The target is the large ribosomal subunit protein bL9 from Picosynechococcus sp. Its binding site is a helical stretch, mostly charged and polar at one end and richer in small and aliphatic side chains toward the other.

Target sequence: MSKRLQVVLNQDVRKLGNNGDLVEVAPGYARNYLLPQGIASLATPGILRQVEQRREKERQRLLAELQDAEARKVALKTVGKLIIRKQVGEENQIFGTVTTQDVADAIKERAGQDVDRRGITLPEIGKTGSYEAQVKLHPEVTATVQFDVIPL

Starting minibinder, 68 residues: GEGGSEGERERERQREARILRTIINILLQRANRLAEQNEERPSRRIARRLRRTLRMIMILMQRVKALS

Backbone model:
Amino acid sequence: MSKRLQVVLNQDVRKLGNNGDLVEVAPGYARNYLLPQGIASLATPGILRQVEQRREKERQRLLAELQDAEARKVALKTVGKLIIRKQVGEENQIFGTVTTQDVADAIKERAGQDVDRRGITLPEIGKTGSYEAQVKLHPEVTATVQFDVIPL
Amino acid sequence: GEGGSEGERERERQREARILRTIINILLQRANRLAEQNEERPSRRIARRLRRTLRMIMILMQRVKALS
Repeated sequence: MSKRLQVVLNQDVRKLGNNGDLVEVAPGYARNYLLPQGIASLATPGILRQVEQRREKERQRLLAELQDAEARKVALKTVGKLIIRKQVGEENQIFGTVTTQDVADAIKERAGQDVDRRGITLPEIGKTGSYEAQVKLHPEVTATVQFDVIPL
Repeated sequence: GEGGSEGERERERQREARILRTIINILLQRANRLAEQNEERPSRRIARRLRRTLRMIMILMQRVKALS
């Protein structure tokens, strides 16, 4: 039974990893194949520290993105109902519909946040009234915004 | 020498950022609870606490960004 050896891959290796990956392998596999053929390099203590720092920095970056989305979601709750103004005809019917761009614009005006309109889901709206939209701020964070559609 | 000192300063900045993010997460949990309470039973006191909590989160996030 052999102790495993840590190496950094210099190229993609099928079923082992991609170029730049730090992997653990059997010492014989490293000594007889990966290292002599230049497929991998031995991971020195300095390189191991650098890999750990890079992984930690990436983890913190992902957490920061999630935290930002969560903060934006709570902030959207605090602004209350948004206002979307549309030209109105007979019986409170609006000309056209409420679009995702209308909601994105209302969010920018009221909350000062830029959101991707492609992440906005809303019902079909043909009249004045109160409605809700779903706003995807992050793959794991979706906010519900309430808005009123009123006449110009 | 000098290279090791820079590596250590970067590690210290990363540690500080992790601490601040932990605090931010605690404050986000508080902000969510306050928001739920204010939705169920609106209160000027709870709304004020919520706004203060969100301001503190914003300040800490700006500090974390400055450390990166």

All structures and outcomes described here are computed predictions, and none has been tested experimentally.

In the starting design, binder helix 1 places R18 and R21 against target Q60, R21 and I24 against Q67, and L28 against Q67, E70 and A71, while E39 forms a salt bridge with K77. From helix 2, L50 rests on target T78, L54 on V74 and T78, and M61 on D68. Each candidate adds one substitution to the baseline, the best design so far, and is compared with it.

## Candidate 1: R18I

With R to I at position 18, the predicted complex seems just as tightly bound. The arginine, on binder helix 1, lies against target Q60, whereas the shorter, branched isoleucine only grazes it. That packing appears to contribute little, and the baseline is unchanged.

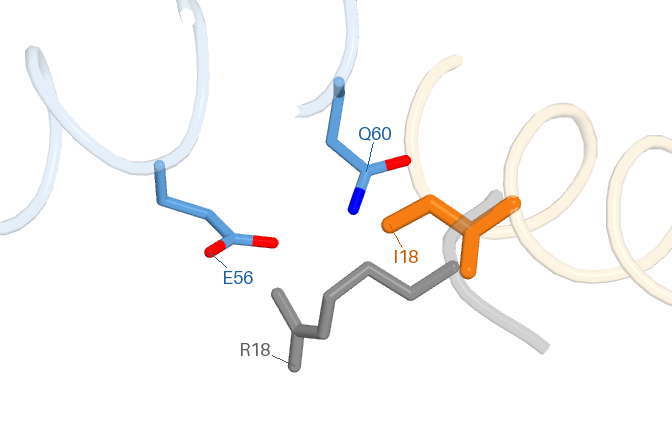
R to I at position 18, with the old side chain in gray, the new one in orange and target E56 and Q60 in blue. The close-ups each come from a single predicted structure, whose polar contacts are dashed; the description keeps to bonds found in a majority of the models.

## Candidate 2: R18Q

The binder bearing R to Q at position 18 is predicted to perform like the baseline. The neutral glutamine only brushes target E56 and Q60, while binder M61 gains contact with target Q67. The positive charge seems dispensable here, and the substitution is not kept.

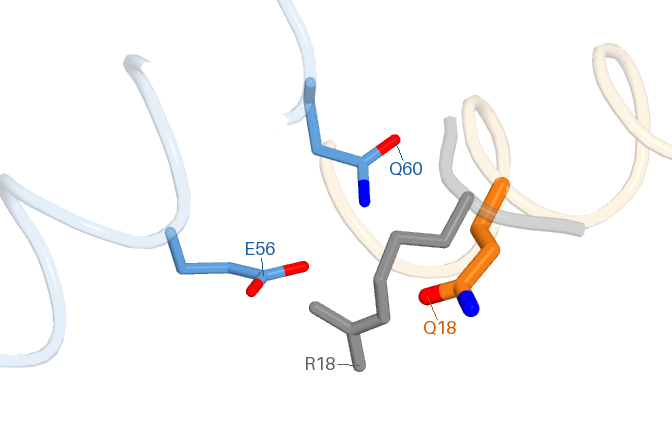
R to Q at position 18, with target E56 and Q60.

## Candidate 3: L28M

Should the binder carry L to M at position 28, its affinity for the target is expected to fall. Leucine on helix 1 nestles among target Q67, E70 and A71, but the methionine variant cannot be placed with confidence. Both residues are hydrophobic, so the loss may reflect shape: methionine is unbranched and more flexible. Leucine stays.

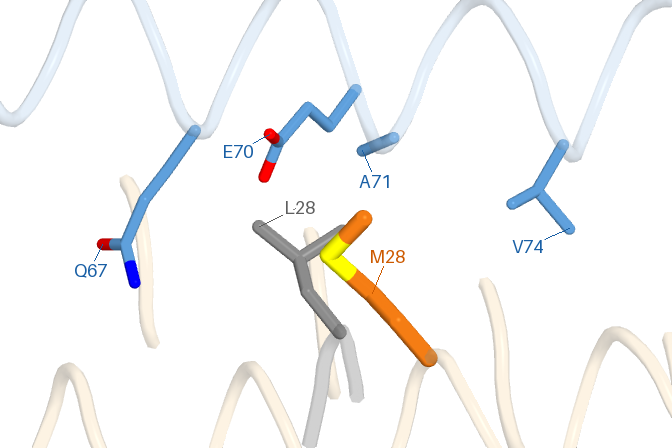
L to M at position 28, with target Q67, E70, A71 and V74.

## Candidate 4: R18K

With R to K at position 18, the predicted affinity stays where it was. Lysine trades the packing against target Q60 for a salt bridge with E56, and binder M61 reaches target Q67. Exposed ion pairs compete with water, which may explain the lack of gain. The baseline stands.

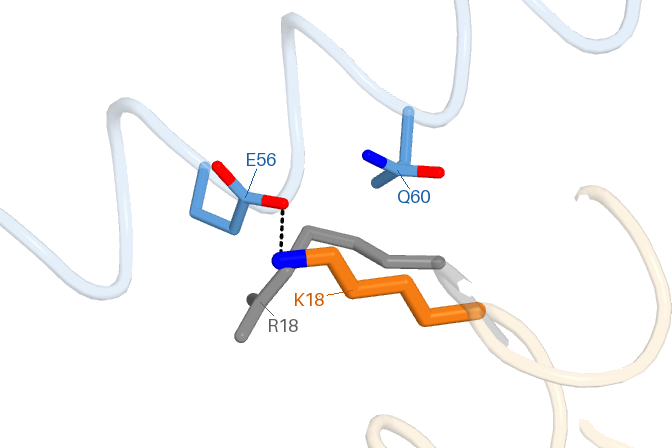
R to K at position 18, with target E56 and Q60.

## Candidate 5: R18N

Modelling R to N at position 18 places the candidate level with the baseline, so it is not adopted. In place of the arginine's packing, asparagine hydrogen-bonds to target E56 and Q60. Binder Q14 also meets target E56, and binder N25 and M61 engage Q67. The added hydrogen bonds may merely replace those otherwise made with water.

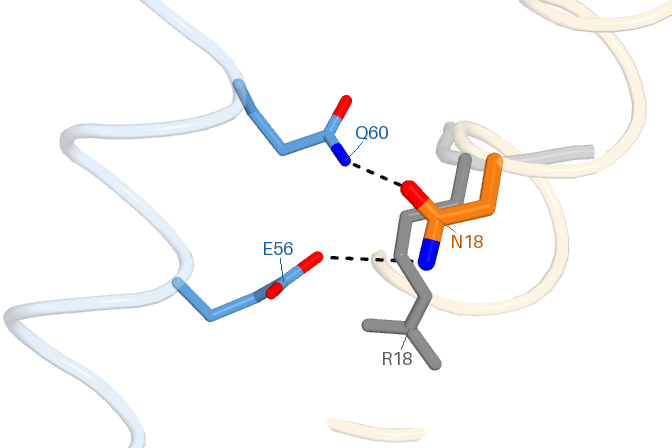
R to N at position 18, with target E56 and Q60.

## Candidate 6: N25Y

After N to Y at position 25, the computed affinity is about the same. This helix 1 residue makes only glancing contact with target Q67 in either form, although binder M61 now rests on Q67. The aromatic ring apparently finds no useful surface to cover, and asparagine is retained.

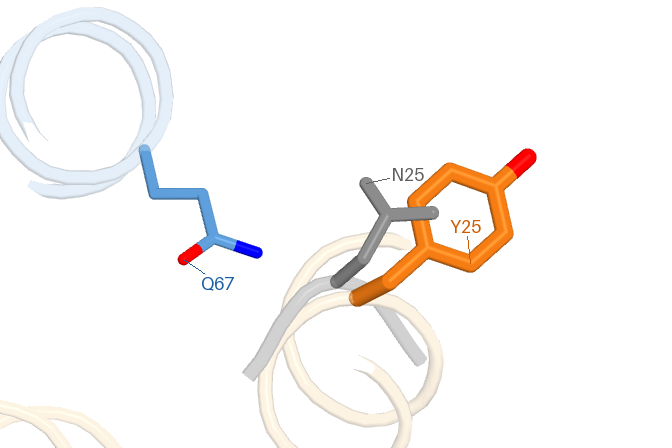
N to Y at position 25, with target Q67.

## Candidate 7: A31N

With A to N at position 31, the modelled complex seems more loosely bound. The helix 1 alanine lightly touches target V74, and the variant yields no reliable binding geometry. A larger, polar amide plausibly fits poorly beside a valine that offers no side-chain hydrogen bond. Alanine stays.

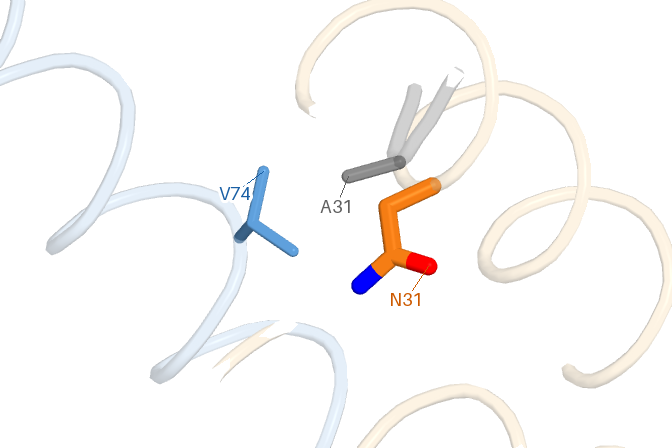
A to N at position 31, with target V74.

## Candidate 8: E10W

The binder bearing E to W at position 10 performs like the baseline in the prediction. Early in helix 1, glutamate just reaches target K57, whereas tryptophan lies against Q53 and E56. Binder R21 and N25 gain hydrogen bonds to target Q67, and M61 packs there too. The contacts do not explain the flat result, and the substitution is dropped.

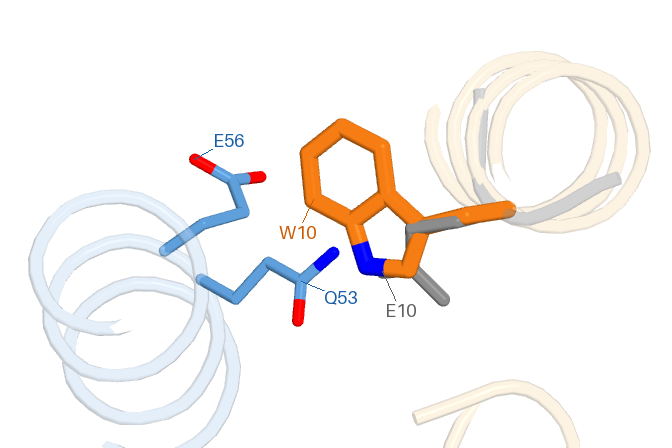
E to W at position 10, with the old binder laid onto the new pose and target Q53 and E56 drawn.

## Candidate 9: Q14W

Should the binder carry Q to W at position 14, its affinity is predicted to hold steady. This helix 1 glutamine has no consistent partner, while tryptophan leans on target Q53, and binder N25 gains a hydrogen bond to target Q67. A ring resting on a polar side chain may bury too little to help. The baseline is unchanged.

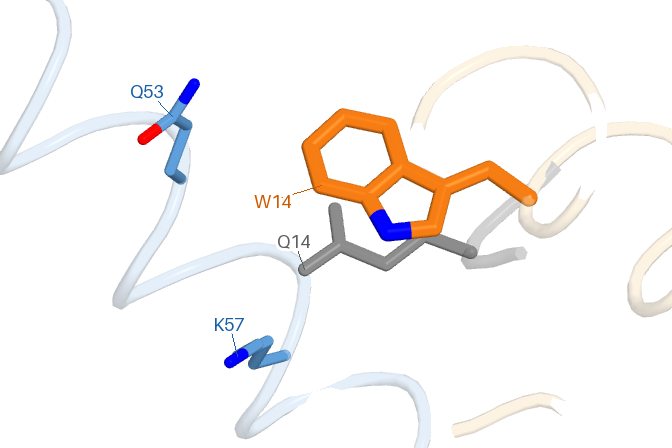
Q to W at position 14, with target Q53 and K57.

## Candidate 10: N32R

With N to R at position 32, the computed affinity remains about where it was. Asparagine on helix 1 skims target V74, whereas arginine forms a salt bridge with E70. Binder N25 and M61 also engage target Q67. The ion pair may be too exposed to add much, and it is not carried forward.

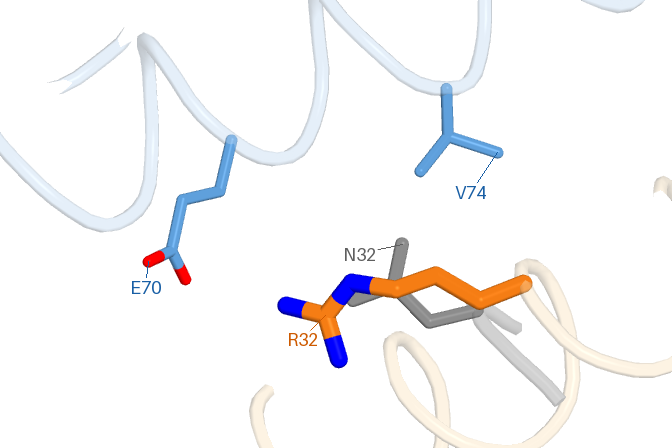
N to R at position 32, with target E70 and V74.

## Candidate 11: R11D

Modelling R to D at position 11 places the candidate above the baseline. Arginine has no lasting target contact and aspartate only grazes target Q53, but its helix 1 neighbours now engage that residue. The backbone of binder G7 hydrogen-bonds to it, E10 packs against it, and Q14 hydrogen-bonds to its backbone. Reversing the charge may let this end of the helix settle near the positive target residues R49 and K57. This candidate becomes the baseline.

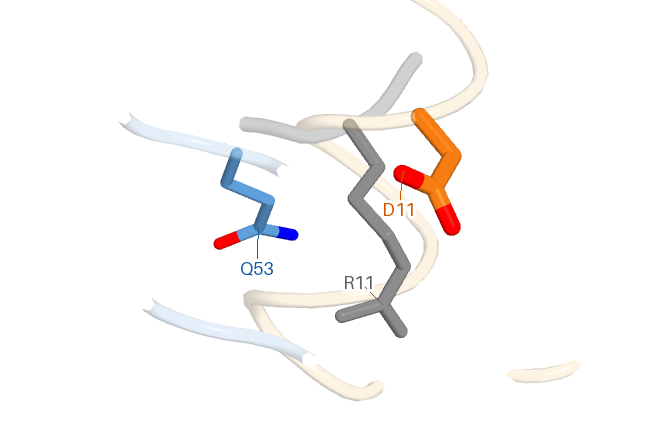
R to D at position 11, with target Q53.

## Candidate 12: N25S

After N to S at position 25, the predicted affinity is essentially the same. In the new baseline, asparagine hydrogen-bonds to target Q67, which the shorter serine scarcely reaches. That bond therefore seems to matter little, and the baseline keeps N25.

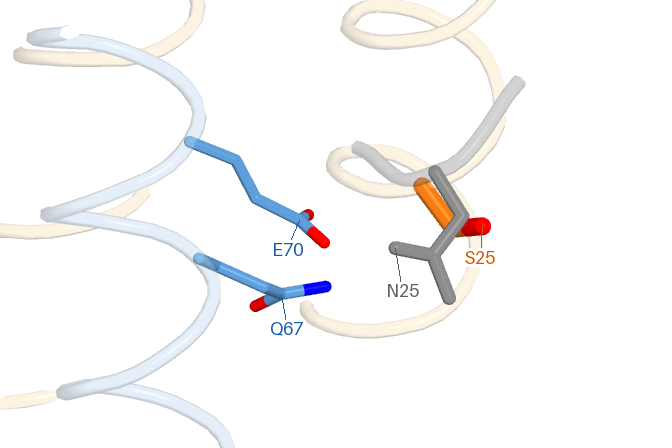
N to S at position 25, with target Q67 and E70.

## Candidate 13: L28Q

With L to Q at position 28, the predicted complex seems far more loosely bound. Leucine's packing against target Q67, E70 and A71 gives way to an uncertain placement of the binder. Glutamine is similar in size but polar, and probably cannot replace a hydrophobic contact with the alanine and the carbon stems of its neighbours. The substitution is discarded.

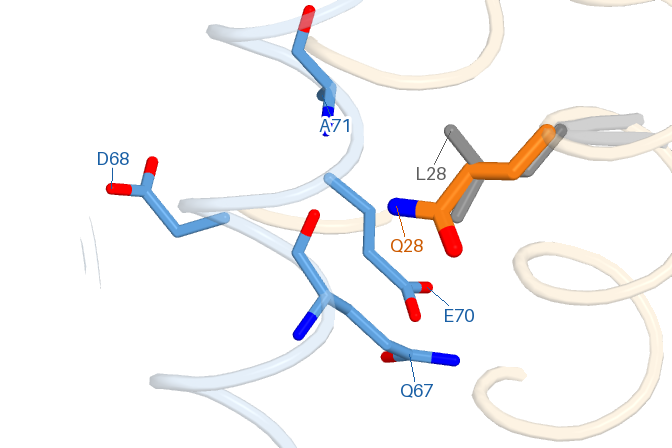
L to Q at position 28, with the variant laid onto the earlier design's pose and target Q67, D68, E70 and A71 drawn.

## Candidate 14: L28M

The binder bearing L to M at position 28, now alongside D11, is predicted to underperform the baseline by a wide margin. Again no dependable pose replaces leucine's fit against target Q67, E70 and A71. Hydrophobic character alone appears insufficient at this position, and leucine is retained.

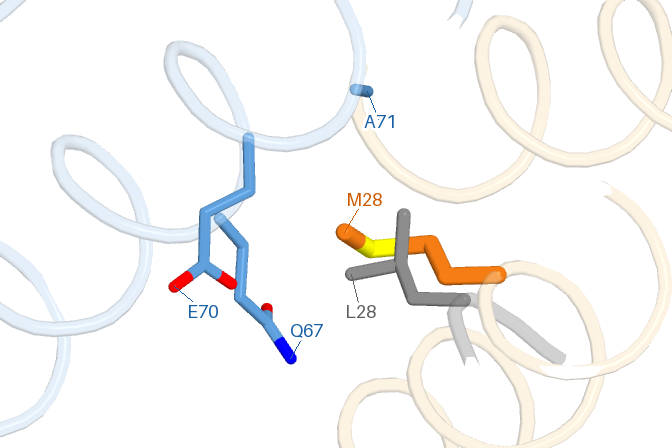
L to M at position 28, with target Q67, E70 and A71.

## Candidate 15: Q14I

Should the binder carry Q to I at position 14, its affinity is expected to rise sharply. Glutamine hydrogen-bonds to the backbone of target Q53 and rests on E56. Isoleucine gives up that bond but packs among Q53, E56 and K57, and its backbone hydrogen-bonds to target Q60. Binder E10 also gains a salt bridge with target K57.

These polar target residues have aliphatic stems that a compact, branched side chain can plausibly cover. Tryptophan brought no gain here, which suggests that shape matters more than bulk, although it was tested without D11. I14 joins D11 in the baseline.

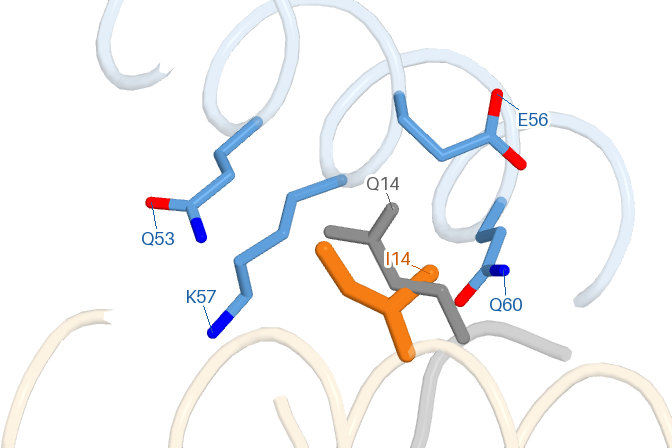
Q to I at position 14, with target Q53, E56, K57 and Q60.

## Candidate 16: R21L

With R to L at position 21, the predicted affinity rises. In the middle of helix 1, leucine keeps the arginine's packing against target Q60, L63 and A64 and its backbone hydrogen bond to Q67, though it no longer packs against Q67. Binder M61 gains contact with target A64. Leucine probably suits the nonpolar L63 and A64 because it covers them without bringing a charge alongside. L21 is carried forward.

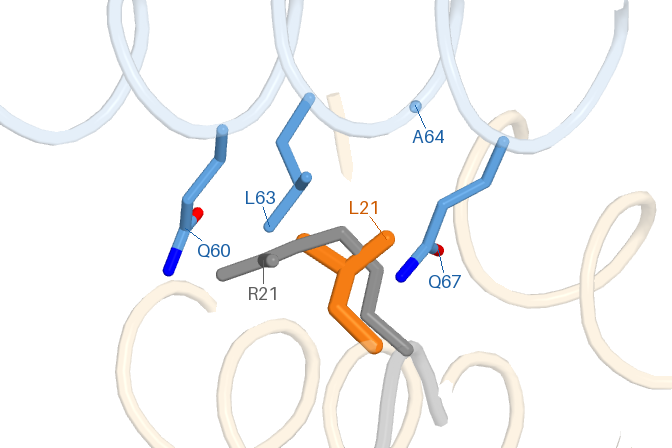
R to L at position 21, with target Q60, L63, A64 and Q67.

## Candidate 17: S68Q

Modelling S to Q at position 68 puts the candidate on a par with the baseline. In the loop at the binder's C terminus, serine brushes target K57, while glutamine lies against target R61. A chain end may be too mobile for this contact to count, and serine remains.

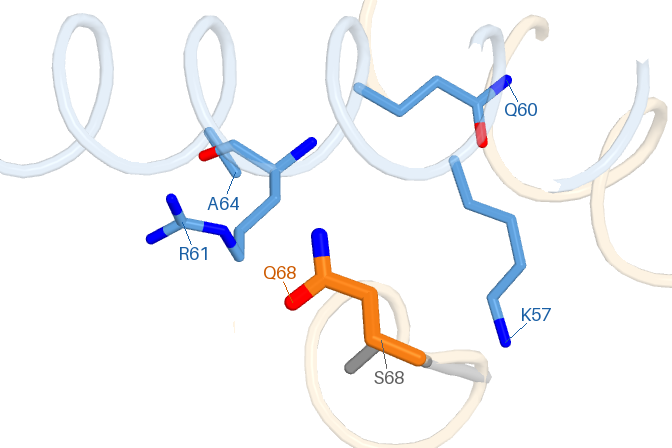
S to Q at position 68, with target K57, Q60, R61 and A64.

## Candidate 18: L21F

After L to F at position 21, the computed affinity is about the same. Phenylalanine reproduces leucine's packing against target Q60, L63 and A64 and the backbone hydrogen bond to Q67, while binder M61 loses its packing against target Q67. The patch seems to accept a larger hydrophobic residue without rewarding it, so leucine stays.

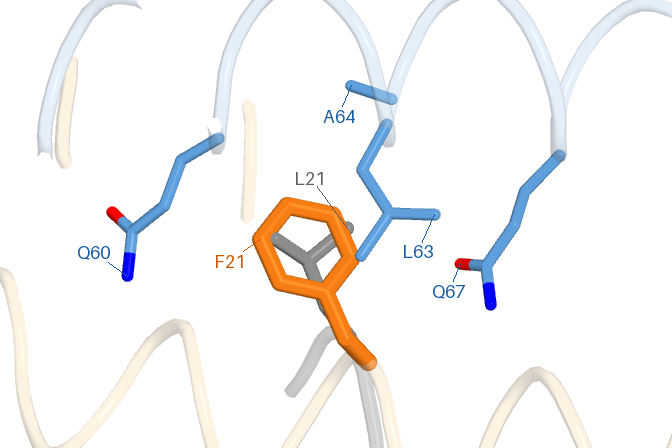
L to F at position 21, with target Q60, L63, A64 and Q67.

## Final design

The best design is candidate 16, which combines R to D at position 11, Q to I at position 14 and R to L at position 21. It is predicted to bind far better than the starting design, and its interface is modelled with confidence.

Final sequence: GEGGSEGEREDERIREARILLTIINILLQRANRLAEQNEERPSRRIARRLRRTLRMIMILMQRVKALS

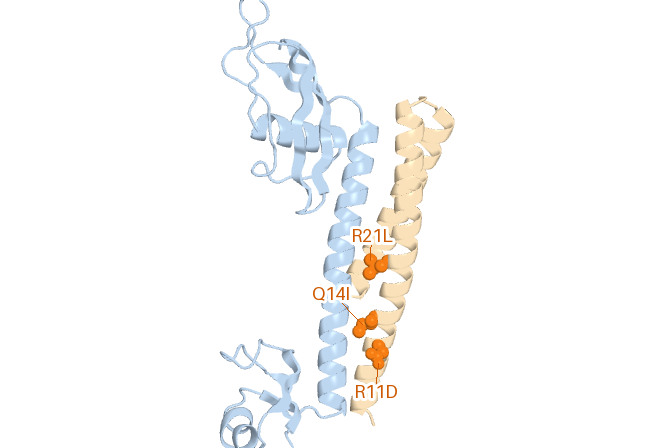
The whole final complex, with the target in pale blue, the binder in pale orange and the side chains that differ from the start as orange spheres.

## What the target favors

The predictions favor a stripe of hydrophobic side chains along binder helix 1: I14 against target Q53, E56 and K57, L21 against Q60, L63 and A64, I24 against Q67, and L28 against Q67, E70 and A71. Among the residues tried, position 14 does best with isoleucine, position 21 with leucine or phenylalanine, and position 28 with leucine. Helix 2 adds L50 and L54 around target V74, and M61 against A64, Q67 and D68, although these positions, like 24, are untested.

At the start of helix 1, the predictions favor acidic residues facing the target's basic ones. In the final complex, binder D11 pairs with target R49 and hydrogen-bonds to Q53, and binder E10 pairs with K57. The backbone of binder G7 also bonds to R49 and Q53. Binder R18 forms a salt bridge with target E56, but its position tolerates varied side chains in the starting design.

The changes to avoid are methionine or glutamine at position 28 and asparagine in place of the small alanine at position 31. New polar contacts at positions 18 and 32, a longer side chain at 68, and large aromatic rings at 10, 14 and 25 bring no predicted gain in the designs where they are tested.